The site on this target, a ChrR-like cupin domain-containing protein from Actinomycetes, posed a problem of mixed chemistry. Aliphatic side chains lay among acidic and basic ones on its strands, and the adjoining loops presented polar side chains and backbone groups. A binder had to cover this surface while paying for the water it displaced. Variants of a nanobody (VHH) were compared in turn with the working design, the best obtained up to that point. All structures and effects on binding came from computational prediction and were not measured.

Target sequence: MKEEREFFPTGDIAWEVVEGIEQRVLSIDNADGTLTRLARWPAGTTSGVDVIQHDYVEEVYLFEGELTDLTLEQTFHPGDYACRPPGMPHGPYTTVNGCLMLEIRYSAR

Starting nanobody: QLQLVESGGGLVQAGGSMRLSCAASRNIRYAIVGWHRQAPGKQRELVAKIAIGSTDYADSVKGRFTISRDNTKNTVYLQMNSLKVEDTAVYYCAADLGMGLGPYWGQGTQVTVSS

Computed backbone of the complex, before any changes:
């Protein structure tokens, strides 16, 4: 179970660079790896070359910038939302100007 | 770029034990990491998976294999006990970092169980 924590400034958490993308893990359940994080993509970032699938549910809300799905040939904008159940093919993605997203990962059960 | 290197494979007699290591070149603290295996002529199958504190196993290895993680060494282990000839395969580790990053795979280590 995630630890209890009331409103706090997310700027108190340092950005961590992971393979060219920045993350701030806001909350995590250390028992199963359920997490909520901010992900910030620098301008010109591409996530990879392959379509992605994974075994967990992923929810994403786009706050700033833009994100393009290279398979769908579609660009998403602030306010857009995705829910990806296990096995859903998605991406790869690119961003011209960078973007900021909230991501939530949890098991389907 | 993240690199995963498997080690610890080799030849072992049935009933024996072996420990595999998957060393990551970068921090994998928040990754979901899996051990997979591919026997000759078979499809690659998930054997064991570890998130931060949770583990999950294929039915064929439950009670015999244990996955564990040492984040101070960026390394994930697979302890394999009571090995059977059917466990003979190339074993691969995979790390899923999320954030649109595809899973990263090692090049594999051969495990051969002889009777």
């Amino acid at each position: 179970m995630k630890e209890e924590r009331e409103f706090f400034p997310t700027g108190d958490i340092a950005w961590e660079v992971v393979e060219g993308i920045e993350q701030r893990v806001l909350s995590i359940d250390n028992a199963d790896g359920t997490l909520t994080r901010l992900a910030r993509w620098p301008a010109g970032t591409t996530s990879g070359v392959d379509v992605i699938q994974h075994d967990y549910v992923e929810e994403v809300y786009l706050f700033e910038g833009e994100l393009t799905d290279l398979t769908l040939e579609q660009t998403f904008h602030p306010g857009d939302y995705a829910c990806r159940p296990p096995g859903m093919p998605h991406g790869p993605y690119t961003t011209v100007n960078g973007c900021l997203m909230l991501e939530i990962r949890y098991s389907a059960r | 770029q993240l690199q995963l290197v498997e080690s610890g494979g080799g030849l072992v007699q049935a009933g024996g034990s072996m420990r595999l290591s998957c060393a990551a070149s970068r921090n994998i603290r928040y990754a979901i990491v899996g051990w997979h295996r591919q026997a000759p002529g078979k499809q690659r199958e998930l054997v064991a998976k570890i998130a931060i504190g949770s583990t999950d196993y294929a039915d064929s290895v439950k009670g015999r294999f244990t996955i564990s993680r040492d984040n101070t060494k960026n390394t994930v282990y697979l302890q394999m006990n009571s090995l059977k000839v059917e466990d003979t395969a190339v074993y691969y580790c995979a790390a899923d970092l999320g954030m649109g990053l595809g899973p990263y795979w090692g090049q594999g280590t051969q495990v051969t169980v002889s009777s």

Residues are numbered sequentially along each chain, not by an antibody convention.

## Trial 1: L101D

L101D placed a carboxylate in CDR3, where the leucine had rested against target E19 and I21. The modelled interaction became much weaker, and the substitution was rejected. The variant could not be positioned reliably on the target. Aspartate probably both removed nonpolar contact with I21 and brought a negative charge close to E19.

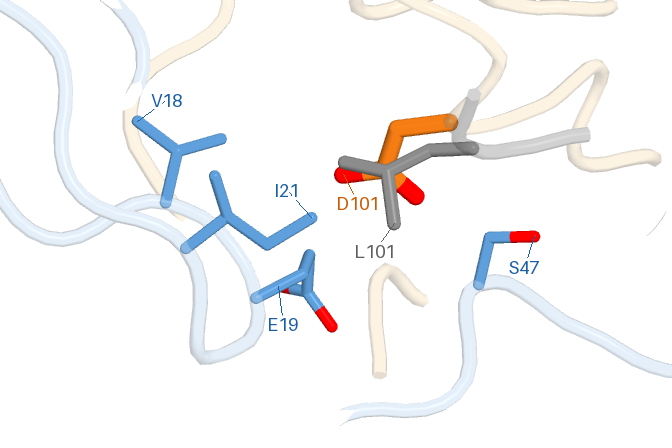
L101D laid onto the earlier pose near target V18, E19, I21 and S47, with the old side chain gray, the new one orange and target residues blue. Throughout, dashed lines are the polar contacts of just the one model drawn; some don't hold up in repeat predictions, and the text doesn't count them.

## Trial 2: G53S

G53S added a small side chain to a CDR2 residue whose backbone was hydrogen-bonded to that of target N30. This strengthened the modelled interaction, and the variant became the working design. The backbones of binder S53 and I52 now both bonded to the backbone of target A31, while binder A51 met target D32. Serine, being less flexible than glycine, may have favored a loop shape suited to this pairing.

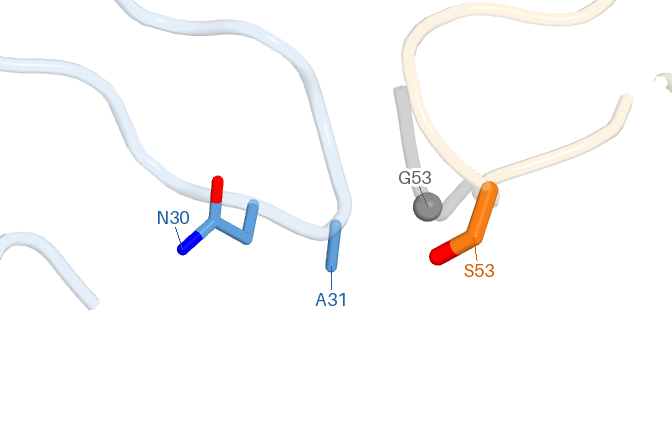
G53S beside target N30 and A31.

## Trial 3: L101E

L101E exchanged the leucine lying against target E19 and I21 for a longer acid than aspartate. The result was a far weaker modelled interaction, so leucine stayed. No dependable arrangement of the complex emerged. The extra methylene did not rescue the acid, suggesting that charge or lost hydrophobic surface mattered more than reach.

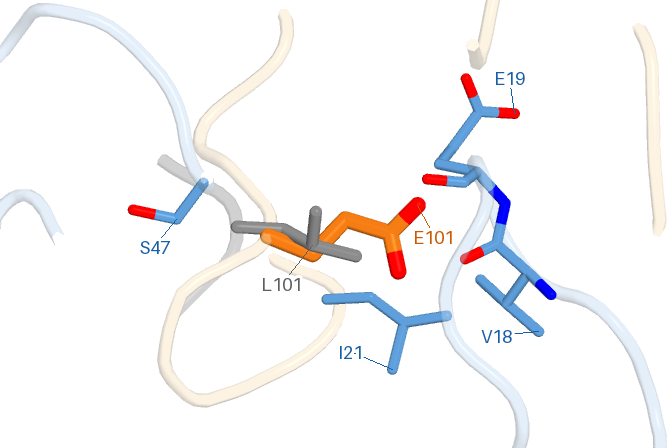
L101E laid onto the earlier pose, with target V18, E19, I21 and S47.

## Trial 4: I32L and S53G

I32L moved the branch point of a CDR1 side chain that touched target Y56 and R105, and S53G removed the serine whose backbone bonded to target A31. The modelled interaction weakened, and neither was kept. L32 retained the same partners, but G53 only grazed the target loop and binder I52 lost its hold on A31. Given trial 2, the return to glycine was the likelier cause, although a cost from leucine was not excluded.

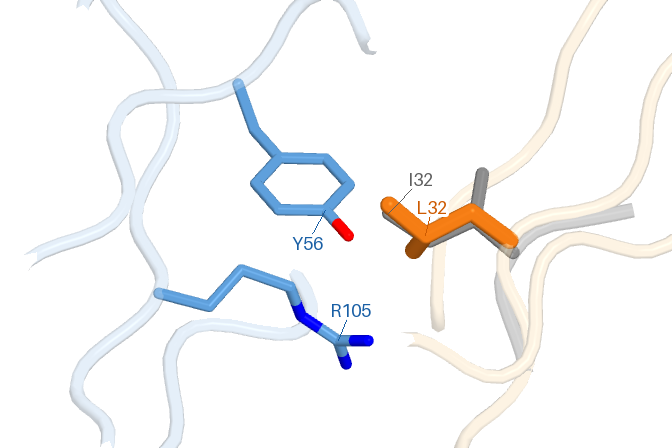
I32L beside target Y56 and R105.

## Trial 5: Y30W and M99N

Y30W enlarged a CDR1 ring that lay on target V25 and I28, at a residue whose backbone bonded to R105. It came with M99N in CDR3, where methionine reached among target V18, I21, Q23, R37, A39 and E103. The pair greatly weakened the modelled interaction and was discarded. With no trustworthy pose, new contacts could not be assigned. A short polar amide may have replaced methionine poorly, or the indole may not have fitted.

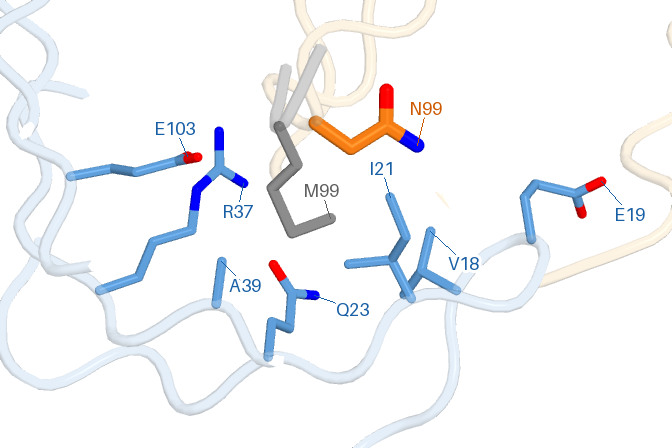
M99N laid onto the earlier pose, among target residues including V18, I21, Q23 and R37.

## Trial 6: I52G and M99L

I52G deleted a CDR2 side chain that contacted target I28, N30, A31 and G33, while M99L put a branched hydrocarbon into the methionine's patch around target I21 and R37. The modelled interaction grew stronger, and both substitutions were carried forward. G52 made little contact, but binder S53 gained hydrogen bonds to the backbone of target N30. L99 kept target V18, I21, Q23 and R37 and gave up A39 and E103. Glycine may have let CDR2 settle, and leucine may have filled the patch at a lower cost in flexibility; their contributions were not separated.

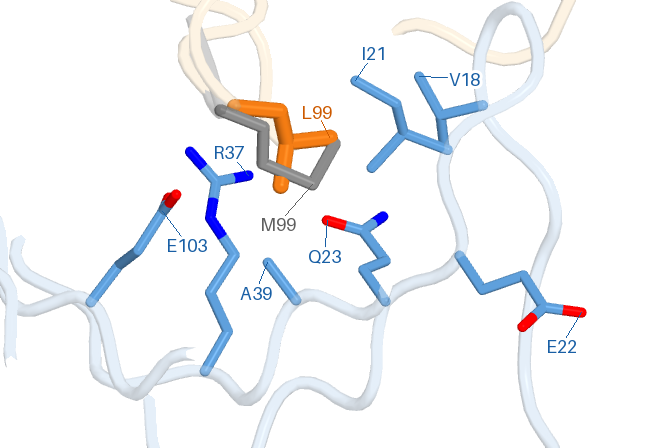
M99L with target V18, I21, Q23, R37, A39 and E103.

## Trial 7: A51V and L99V

A51V enlarged a CDR2 residue at the fringe of target A31, D32 and G33, and L99V shortened the side chain seated against target V18, I21, Q23 and R37. A weaker modelled interaction followed, leaving the working design unchanged. V51 met D32 and G33. V99 gained target A39 and backbone hydrogen bonds to W41 and E103 but lost V18 and Q23, and binder D96 and G100 lost their bonds to target Y56 and S47, respectively. CDR3 appeared to have shifted unfavorably, though either valine could have been responsible.

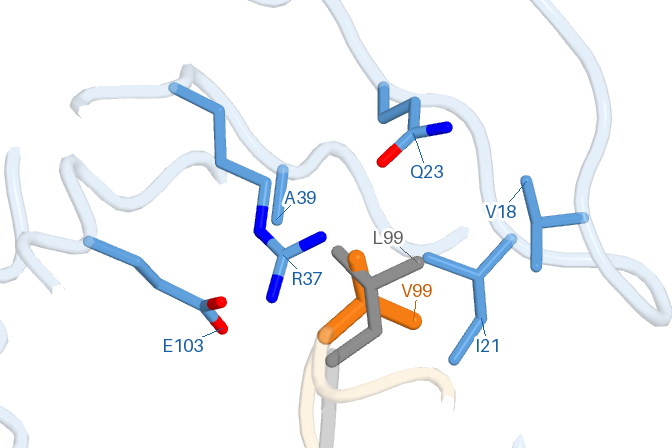
L99V among target V18, I21, Q23, R37, A39 and E103.

## Trial 8: I32W and L99Y

I32W and L99Y introduced aromatic rings where isoleucine had touched target Y56 and R105 and leucine had touched V18, I21, Q23 and R37. Together they made the modelled interaction much weaker and were dropped. W32 spread to target G33, Y106 and S107, and Y99 hydrogen-bonded to Q23 and R37, but binder L101 and Y104 both lost contact with target E19. The added bulk plausibly displaced CDR3 at a cost the new contacts did not repay.

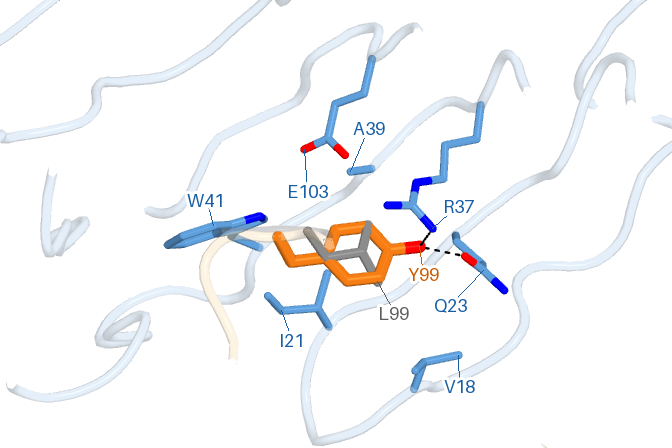
L99Y with target V18, I21, Q23, R37, A39, W41 and E103.

## Trial 9: D96Y

D96Y replaced a CDR3 aspartate that was hydrogen-bonded to target H54 and Y56. The strength of the modelled interaction hardly changed, and aspartate was retained. Tyrosine made only glancing contact there, while the backbone of binder L99 gained a bond to target E103. That gain may have compensated, or the aspartate's bonds may have been worth little more than bonds to water.

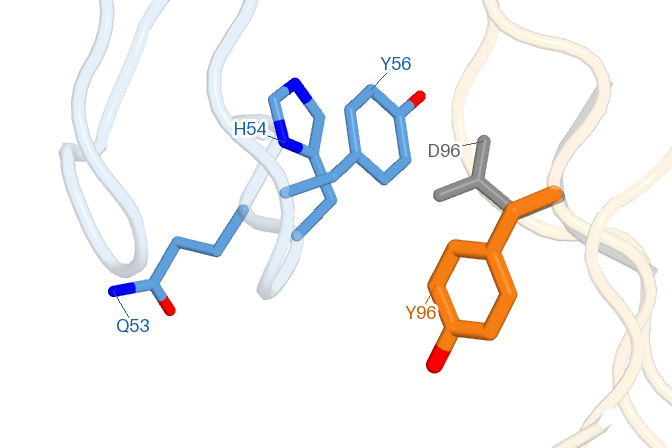
D96Y near target Q53, H54 and Y56.

## Trial 10: I32Y

I32Y set a phenol in place of the isoleucine adjoining target Y56 and R105. The modelled interaction remained about as strong, and the substitution was not adopted. Y32 kept both partners, reached target G33 and bonded to the backbone of target D32, while binder S53 lost its side-chain bond to target N30. There seemed to be room for a ring, with gains and losses roughly cancelling.

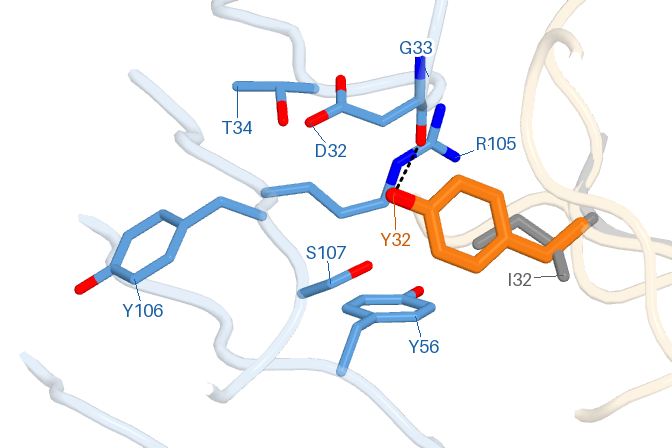
I32Y beside target residues including D32, G33, Y56 and R105.

## Trial 11: T55G

T55G removed the side chain of a CDR2 threonine that had no persistent contact with the target. The modelled interaction became stronger, and G55 joined the working design. Glycine made no lasting contact either, but the side chain of binder S53 moved its hydrogen bond from the backbone of target N30 to that of A31. The contacts did not clearly explain the gain; an indirect effect on loop conformation was possible.

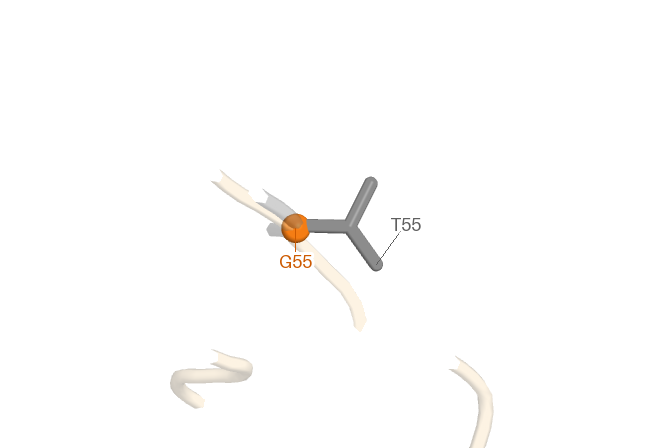
T55G, with no target residue close enough to be drawn.

## Trial 12: G52Y and G100P

G52Y added a ring where glycine had skimmed the target loop around N30, and G100P constrained a CDR3 residue whose backbone bonded to target S47. The modelled interaction weakened sharply, so both glycines stayed. Y52 met target I28 and N30, but binder S53 lost its bonds to target A31. P100 lay against target W41 and S47 without the former hydrogen bond. Tyrosine may have disturbed the CDR2 pairing, and proline, which restricts the backbone and lacks an amide hydrogen, may have distorted CDR3.

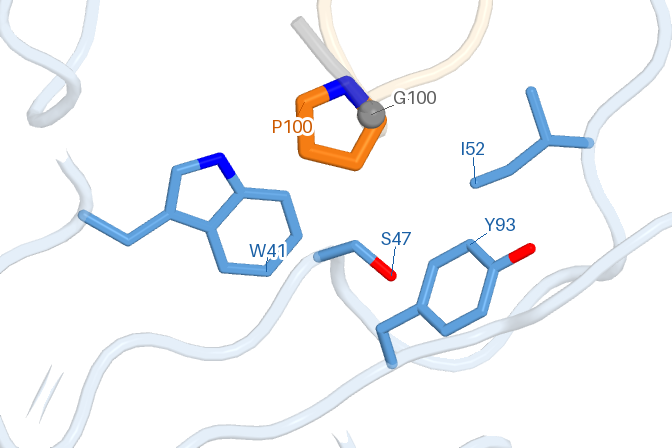
G100P with target W41, S47, I52 and Y93.

## Trial 13: S53R

S53R put a long cationic side chain where serine paired with the backbones of target N30 and A31 and also bonded to A31 through its hydroxyl. There was no appreciable change in the modelled interaction, and serine was kept. Arginine preserved the backbone pairing and leaned against N30, suggesting that the hydroxyl was dispensable.

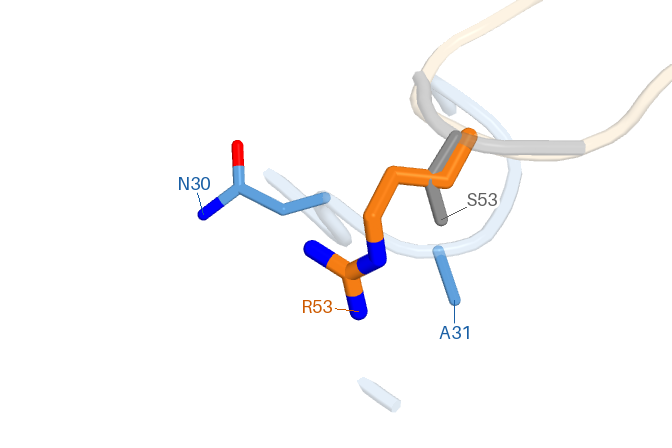
S53R beside target N30 and A31.

## Trial 14: Y30R and L99Y

Y30R replaced the ring covering target V25 and I28, and L99Y replaced the leucine among target V18, I21, Q23 and R37. This variant had a far weaker modelled interaction and was set aside. R30 formed a salt bridge with target E16 but left I28. Y99 again bonded to Q23 and R37, while the backbone of binder L97 lost its bond to R37. Tyrosine at 99 had also accompanied the large loss in trial 8, which made it suspect, although it was never tested alone.

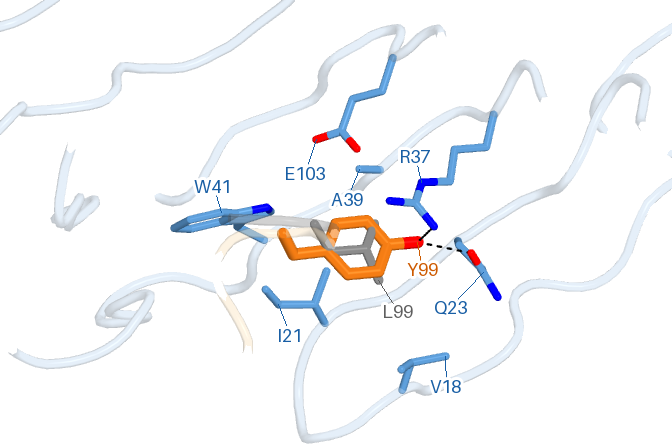
L99Y among target V18, I21, Q23, R37, A39, W41 and E103.

## Trial 15: A51G and L99D

A51G removed a methyl group that scarcely reached target A31, D32 and G33, and L99D substituted an acid for the leucine contacting target V18, I21, Q23 and R37. The modelled interaction was much weaker, and both were rejected. No reliable placement was obtained. Despite the nearby R37, burying a carboxylate beside V18 and I21 was probably costly, though G51 may also have loosened CDR2.

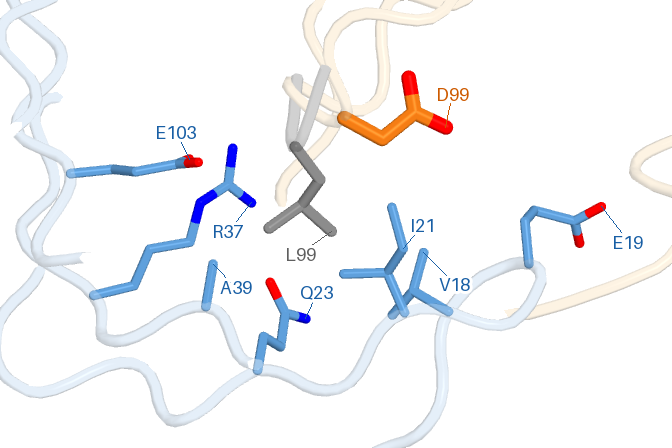
L99D laid onto the earlier pose, near target residues including V18, I21, R37 and E103.

## Trial 16: S53Q

S53Q introduced a neutral amide at the serine bonded to the backbones of target N30 and A31. The modelled interaction was essentially unaltered, and serine remained. Glutamine maintained the backbone pairing without a side-chain bond. As with arginine, this pointed to the main chain as the important part of this residue.

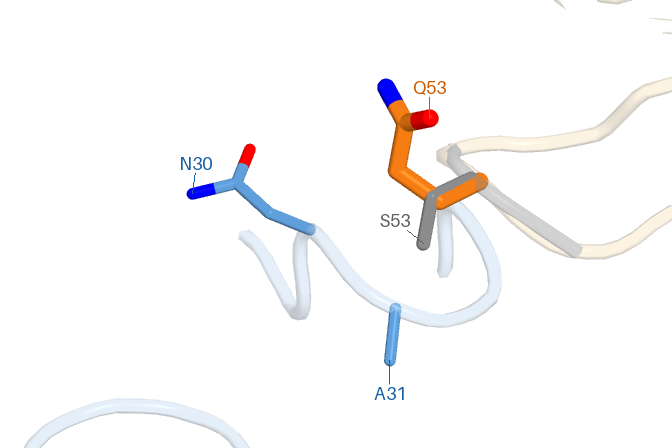
S53Q next to target N30 and A31.

## Trial 17: G100A

G100A added a methyl group to the glycine whose backbone bonded to target S47. The modelled interaction held level, and the working design kept glycine. Alanine preserved that bond and touched target W41 and Y93, while binder D96 lost its bond to target H54. A small side chain apparently fitted without bringing a net benefit.

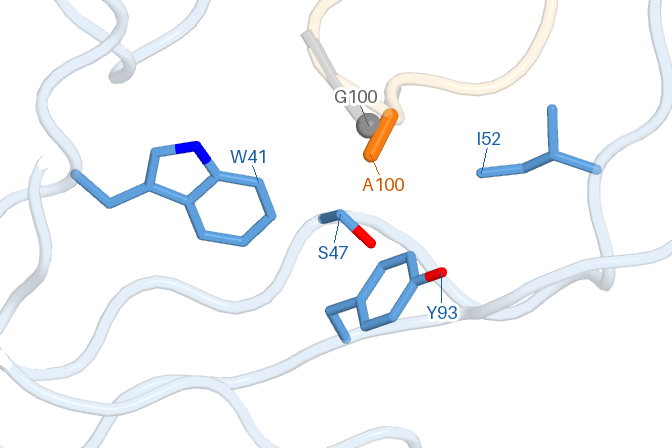
G100A with target W41, S47, I52 and Y93.

## Final design and target preferences

The best design was that of trial 11, carrying I52G, G53S, T55G and M99L. Its modelled interaction was much stronger than that of the starting nanobody, and its interface was predicted with confidence.

Final nanobody: QLQLVESGGGLVQAGGSMRLSCAASRNIRYAIVGWHRQAPGKQRELVAKIAGSSGDYADSVKGRFTISRDNTKNTVYLQMNSLKVEDTAVYYCAADLGLGLGPYWGQGTQVTVSS

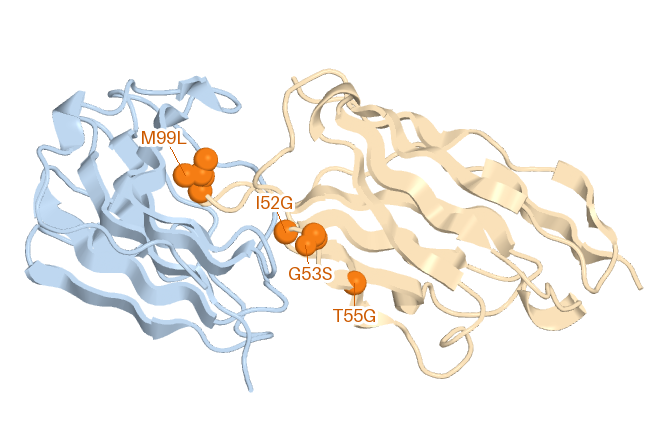
The final complex, with the target pale blue, the binder pale orange and side chains that differ from the start as orange spheres.

The predictions favored medium-sized aliphatic side chains in CDR3, with binder L99 against target V18, I21, Q23 and R37 and binder L101 against target E19 and I21. Acids at 101 were strongly disfavored. Variants with asparagine, aspartate or tyrosine at 99 fared much worse, and one with valine fared worse, though each carried a second substitution. Binder position 100 accepted glycine or alanine, both of which kept the backbone bond to target S47 that the proline variant lost.

In CDR2, the predictions favored backbone pairing with target N30 and A31 through binder positions 53 and 54, flanked by glycine at 55 and, less certainly, at 52. Serine at 53 outperformed glycine, and arginine or glutamine served about as well. In CDR1, binder Y30 covered target V25 and I28, and either isoleucine or tyrosine at 32 suited target Y56 and R105. Overall, the predictions favored a close nonpolar fit on the strands and intact backbone pairing with the loop, and disfavored acids at the hydrophobic patch and bulk that gained contacts by disturbing either feature.